# Fitting a helical minibinder to a BrnT family toxin

This site asks a binder to cover a patch of leucine, valine and phenylalanine while accommodating the acidic side chains, polar groups and loop backbone around it. Burying hydrocarbon is generally favorable, but a polar group that loses its water needs a new partner. The target is a BrnT family toxin from unclassified Demerecviridae, and the binder is a 63-residue miniprotein. Structures and outcomes alike come from prediction, not from measurement.

Target sequence: MTEARLLANGDIELGQYCLSPHALQRFVERTGQPLEEIFDAIQDAHVDWDYPVKGEADHYAIRSGQMVFICKCVGAMHHIKTAVIAKAKKRRKKA

Starting binder: MIKKLIAILELLAEALKILYRLYEESEDNSEYYKGQIEAIAKLYRQVEKQLEEAKKQQQQQQQ

The two are predicted to dock like this:
Amino acid sequence: MTEARLLANGDIELGQYCLSPHALQRFVERTGQPLEEIFDAIQDAHVDWDYPVKGEADHYAIRSGQMVFICKCVGAMHHIKTAVIAKAKKRRKKA
Amino acid sequence: MIKKLIAILELLAEALKILYRLYEESEDNSEYYKGQIEAIAKLYRQVEKQLEEAKKQQQQQQQ
């Protein structure tokens, strides 16, 4: 959390990631998690190459426990676009 | 926990200062910045409640 900074446009920077205030508010509403848990999850997250990201080449997922964040790489910045709660880490089904 | 919540409140307060300045300077994007300000205000109130709860719990355990 001590790594959080503000950008000149009002977005919040967490290490290599950034997100808008509106995105943060949506994440709290959608996940039901307190804001500090969301910050911790982003800081602890690891890339999840196995998580399906809908057909967009410059988007990827990061995961911390039950929280998955969809990110977009724009130049050197990694923008967190959305958050999803997985109930528990579900094993992929063979289909 | 309490130190982390205070740091978050400080971050949100700084974000409000930036967003109010952008809102005042904006001619075409004022609704965008107003929406961002409202988002931060909601988050601020939520963290304030969380901080108050954490302080009560810490005070009870320090007896």

The binder's first helix lies against the target's Leu6 strand and its Leu35 and Phe39, while the second meets the target helix around Pro21 and Gln25. Each design is made from the current lead, initially the starting binder, and compared with it. Swapped residues always belong to the binder.

## 1. Positions 39 and 43

The design has asparagine in place of Ala39, which touches target Pro21, His22 and Gln25, and valine in place of Leu43, which rests among target Leu24, Gln25, Val28 and Leu35. Predicted binding is greatly reduced, and neither swap is kept. No reliable pose emerges. Valine may fall short of the nonpolar patch, or asparagine may crowd a close approach between helices.

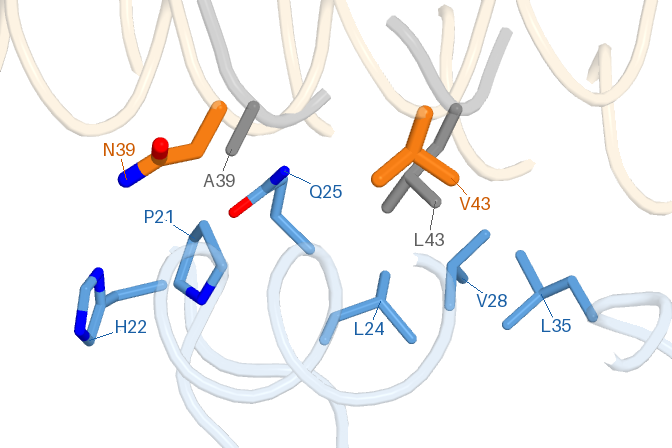
Valine in place of Leu43 and asparagine in place of Ala39, with old side chains gray, new ones orange, and target residues including Pro21, Gln25 and Leu35 blue. Only one of the repeated predictions is pictured each time, with dashes for its possible hydrogen bonds; a bond that most other predictions lack is treated as absent in the text.

## 2. Positions 11 and 15

Serine goes in place of Leu11, which contacts target Ala4, Leu6 and Phe39, and leucine in place of Ala15, which meets Leu6. The modelled interaction gets far weaker, so the current lead stands. The binder's placement becomes uncertain. Plausibly serine uncovers a hydrophobic surface, while leucine may need more room than position 15 offers.

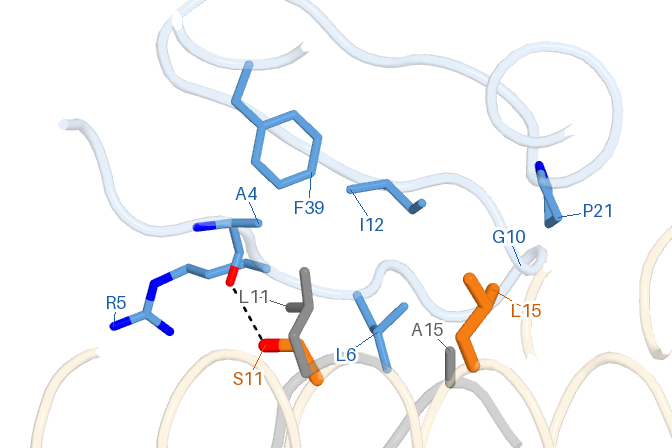
Serine in place of Leu11 and leucine in place of Ala15, near target Ala4, Leu6 and Phe39.

## 3. Positions 36 and 43

Glutamate in place of Gln36 accompanies methionine in place of Leu43. Gln36 lies against target Pro21 and His22 and hydrogen-bonds to the His22 backbone, while Leu43 covers the Leu24 patch. The pair is predicted to destabilize the complex severely and is dropped. There is no dependable structure to inspect. Charged glutamate cannot donate a hydrogen bond as glutamine can, and flexible methionine may fit less snugly than leucine.

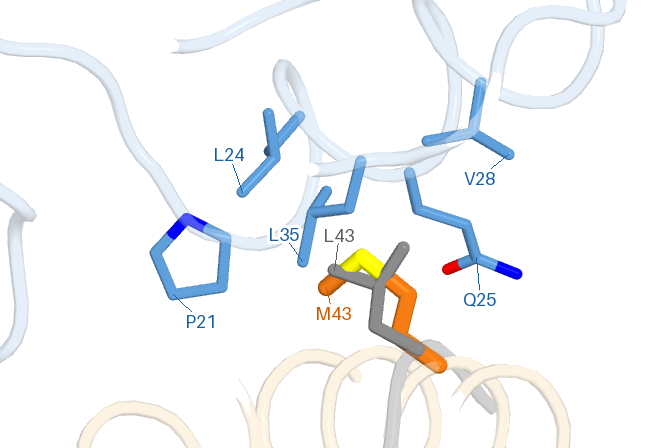
Methionine in place of Leu43, beside target Leu24, Val28 and Leu35.

## 4. Positions 14 and 43

This design puts methionine in place of Glu14, a neighbor of target Leu6, and tyrosine in place of Leu43, amid target Leu24, Val28 and Leu35. It is predicted to weaken binding sharply and is set aside. The pose is unresolved. Tyrosine's ring may be too bulky for the patch, although the other swap could contribute.

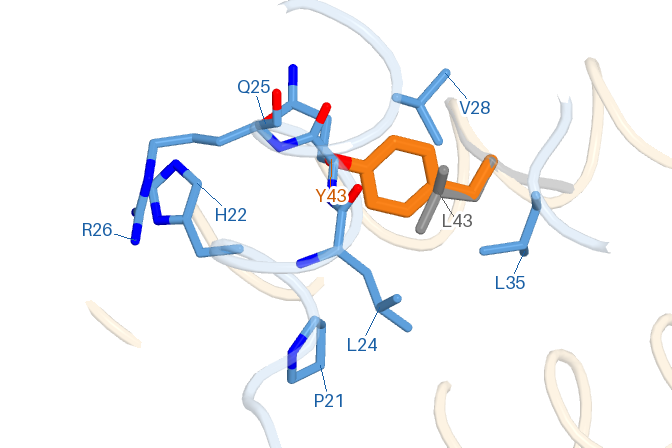
Tyrosine in place of Leu43, laid onto the earlier design's pose near target Leu24, Gln25, Val28 and Leu35.

## 5. Positions 5 and 36

Phenylalanine appears in place of Leu5, which only grazes target Glu36, and arginine in place of Gln36, the partner of the target's His22 backbone. Predicted binding is much reduced, and the current lead stays. No convincing arrangement is found. Arginine may be too long to reproduce the hydrogen bond, but phenylalanine's effect cannot be separated out.

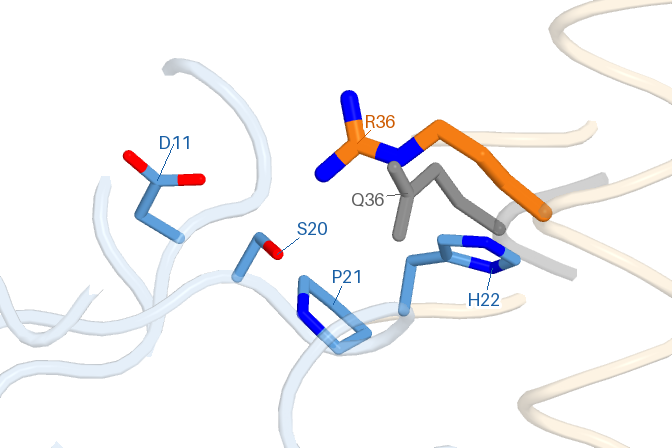
Arginine in place of Gln36, near target Ser20, Pro21 and His22.

## 6. Position 42

The only swap is methionine in place of Lys42, which leans on target Gln25. Predicted binding is essentially unchanged, and lysine stays. Methionine makes the same contact, suggesting that the positive charge matters little here.

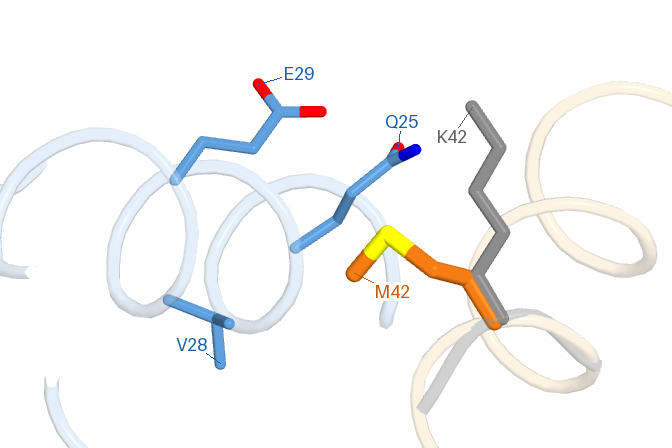
Methionine in place of Lys42, with target Gln25, Val28 and Glu29.

## 7. Positions 35 and 42

Glutamine goes in place of Gly35, which has no consistent target contact, and isoleucine in place of Lys42, beside target Gln25. The modelled interaction gets stronger, making this design the current lead. Gln35 reaches target His22, and Ile42 keeps the Gln25 contact. The added contact, glutamine's greater helix preference or isoleucine's compact shape could each help, and none is tested alone.

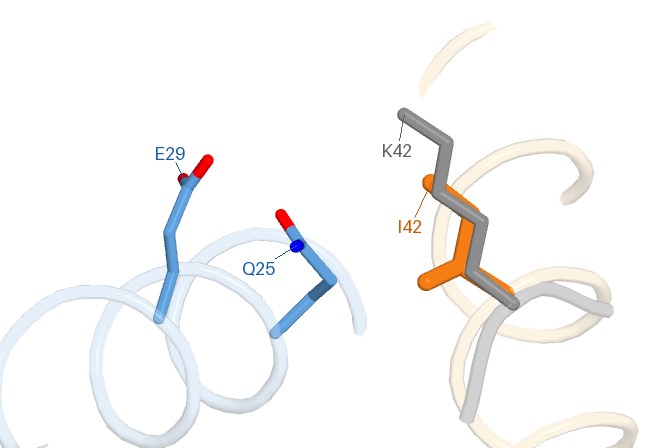
Isoleucine in place of Lys42, with target Gln25 and Glu29.

## 8. Positions 35 and 50

The design carries arginine in place of Gln35, which touches target His22, and asparagine in place of Gln50, which brushes target Pro34. Predicted binding stays about level, and neither swap is adopted. Arg35 finds no steady partner, while Asn50 hydrogen-bonds to target Glu36. A loss and a gain may cancel, or both contacts may be minor.

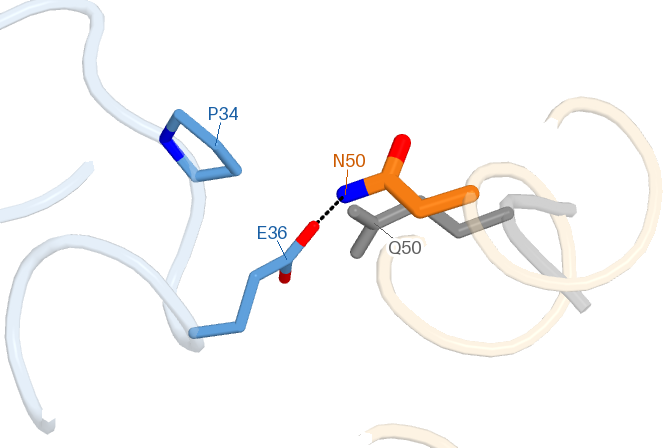
Asparagine in place of Gln50, near target Pro34 and Glu36.

## 9. Position 22

Asparagine stands in place of Leu22, which rests on Asn9 in a target loop. The modelled interaction is about as strong as before, so leucine remains. Asn22 hydrogen-bonds to the backbone of target Ala8, apparently an even trade for leucine's packing.

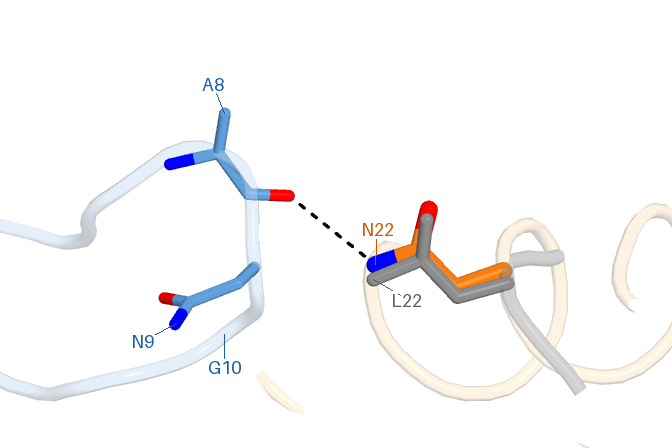
Asparagine in place of Leu22, beside target Ala8, Asn9 and Gly10.

## 10. Position 1

At the binder's N-terminus, serine goes in place of Met1, which has only glancing contact with target Glu36. This swap is predicted to improve binding and joins the current lead. Ser1 hydrogen-bonds to Glu36 through its own backbone. The smaller residue, common at helix starts, may let the terminus settle against the acidic residue.

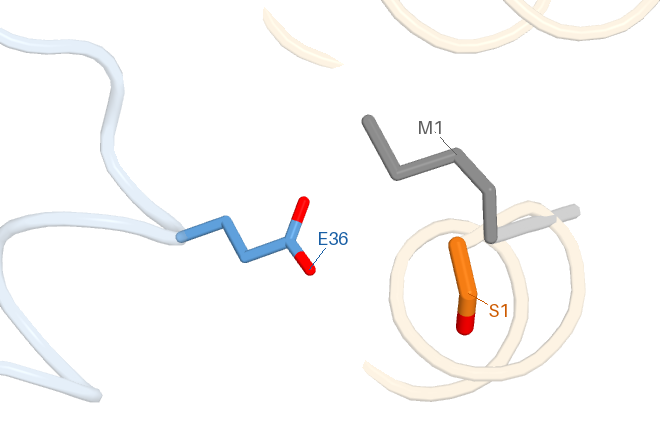
Serine in place of Met1, next to target Glu36.

## 11. Positions 11 and 43

Glycine in place of Leu11 comes with alanine in place of Leu43. The first leucine now touches target Ala4, Arg5, Leu6 and Phe39, and the second covers the Leu24 patch. Together the swaps are predicted to impair binding heavily, and both are discarded. The binder has no well-defined pose, probably because both helices lose hydrophobic bulk. Glycine may also loosen the first helix.

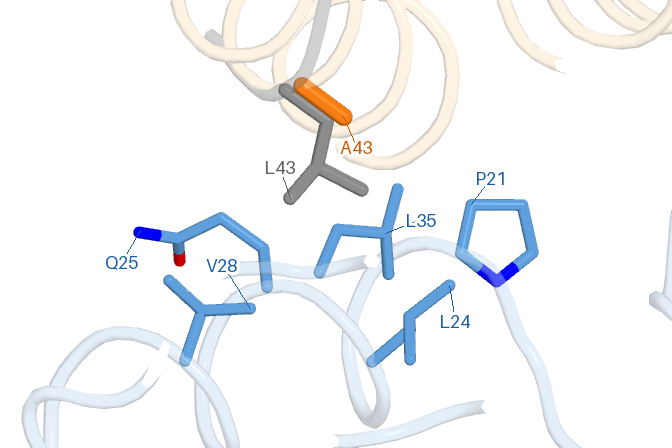
Alanine in place of Leu43, laid onto the earlier design's pose near target Leu24, Val28 and Leu35.

## 12. Positions 15 and 35

Methionine goes in place of Ala15, against target Leu6, and tyrosine in place of Gln35, which at this stage both touches and hydrogen-bonds to target His22. The modelled interaction gets much weaker, and the current lead holds.

Met15 reaches target Leu6, Ile12 and Pro21, while Tyr35 has no lasting contact. Binder Leu19 shifts from target Gly10 to Pro21, and binder Leu5 and Leu11 lose target Glu36 and Arg5, respectively. Methionine may gain neighbors by wedging the first helix out of position, though the lost His22 interaction could also matter.

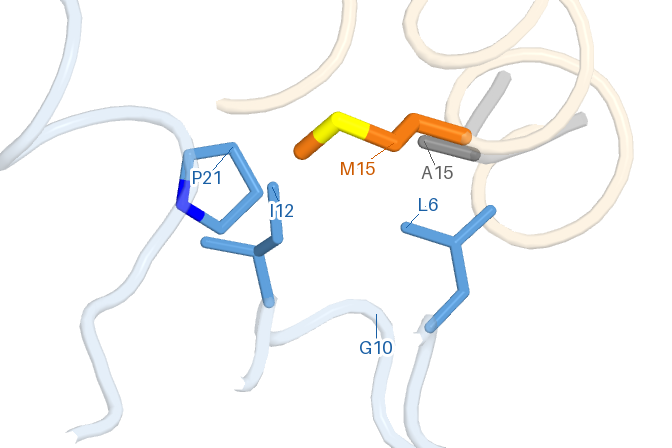
Methionine in place of Ala15, among target Leu6, Gly10, Ile12 and Pro21.

## 13. Positions 4 and 36

The swaps are arginine in place of Lys4 and isoleucine in place of Gln36. Lys4 touches target Met1 and Glu36 and forms a salt bridge with Asp40, while binder Gln36 bonds to the target's His22 backbone. The design is predicted to destabilize the complex greatly and goes no further. Its geometry is too uncertain to read. Arginine keeps the charge, whereas isoleucine's side chain cannot hydrogen-bond, making the latter the likelier, though unproven, cause.

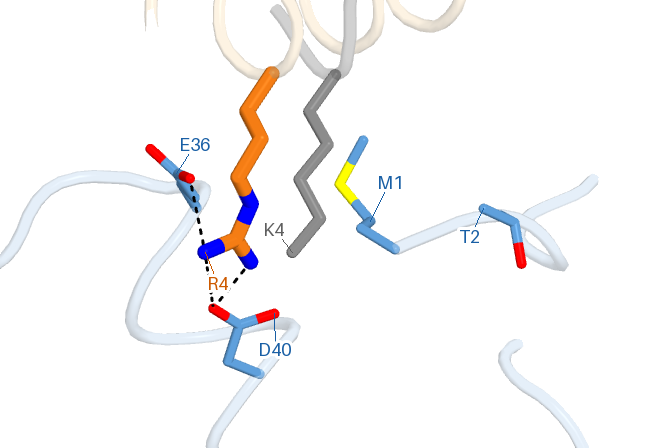
Arginine in place of Lys4, near target Met1, Glu36 and Asp40.

## 14. Position 50

Glutamate goes in place of Gln50, which skims target Pro34 and Leu35. Predicted binding is effectively unchanged, and the swap is not retained. Glutamate makes the same faint contacts, so this edge position seems indifferent to the added charge.

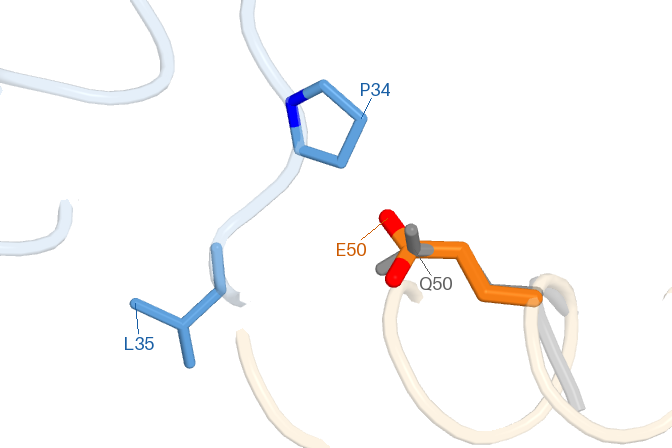
Glutamate in place of Gln50, beside target Pro34 and Leu35.

## 15. Positions 19 and 50

This design has asparagine in place of Leu19, which lies on target Gly10, and aspartate in place of Gln50, at the fringe of target Pro34 and Leu35. The pair is predicted to strengthen binding, and both swaps enter the current lead.

Asn19 stays against Gly10 and adds a hydrogen bond to its backbone, which glycine leaves accessible. Asp50 merely grazes Pro34, and binder Gln36 and Ala39 lose contact with target Pro21. The new bond is a plausible source of the gain, but neither swap is isolated.

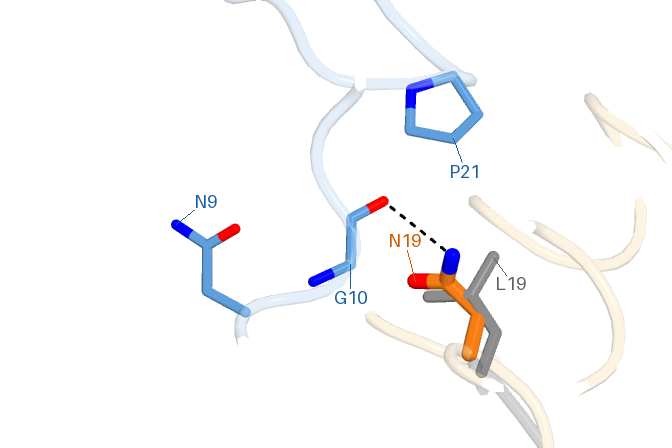
Asparagine in place of Leu19, with target Asn9, Gly10 and Pro21.

## 16. Positions 29 and 50

Methionine goes in place of Asn29, a loop residue without a regular target partner, and glutamate in place of Asp50, which lightly touches target Pro34. Predicted binding holds steady, and neither swap is carried forward. Met29 finds no partner either, Glu50 brushes target Pro34 and Leu35, and binder Gln36 regains target Pro21. These differences appear to matter little.

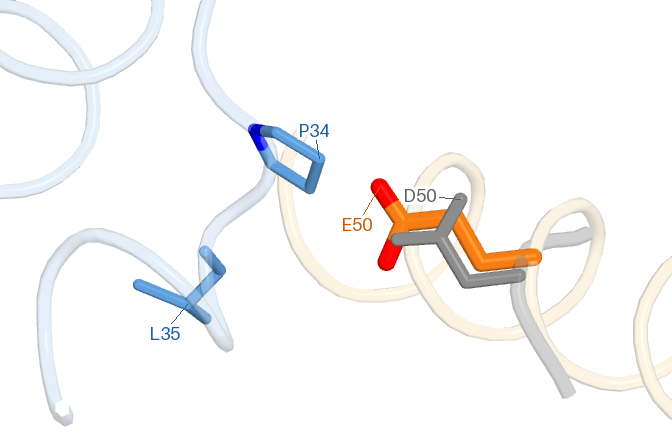
Glutamate in place of Asp50, near target Pro34 and Leu35.

## The resulting binder

Design 15 is the best overall, with predicted binding greatly improved over the start. It carries the new residues Ser1, Asn19, Gln35, Ile42 and Asp50, and its interface is modelled with confidence.

Final binder: SIKKLIAILELLAEALKINYRLYEESEDNSEYYKQQIEAIAILYRQVEKDLEEAKKQQQQQQQ

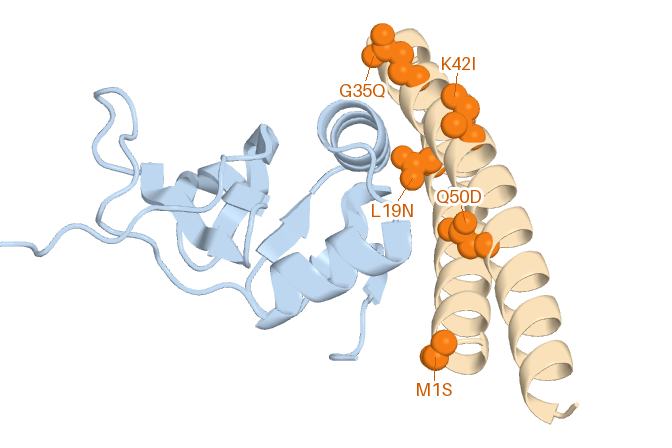
The whole final complex, with the target pale blue, the binder pale orange and side chains that differ from the start as orange spheres.

## What this target wants

The predictions favor an aliphatic center. Binder Ile8, Leu11 and Leu12 together cover target Leu6, Leu35 and Phe39, while binder Leu43 meets target Leu24, Val28 and Leu35, with binder Val47 alongside. Small alanines at binder positions 15 and 39 appear to suit the close approaches.

Around that center, they favor polar groups with definite partners: the Ser1 backbone with target Glu36, Lys4 with target Asp40, and the amides of Asn19 and Gln36 with the target backbone at Gly10 and His22. A new hydrogen bond does not guarantee a predicted gain, as Asn22 shows. Binder positions 22, 42 and 50 tolerate varied chemistry. Gln35 arrives in a favorable pair, but its His22 contact does not persist in the final model.

The predictions argue against replacing binder Leu43 or Gln36, shrinking Leu11, or enlarging Ala15 or Ala39. Every design that does so has far weaker predicted binding, but each carries two swaps, so the blame at any single position remains an inference.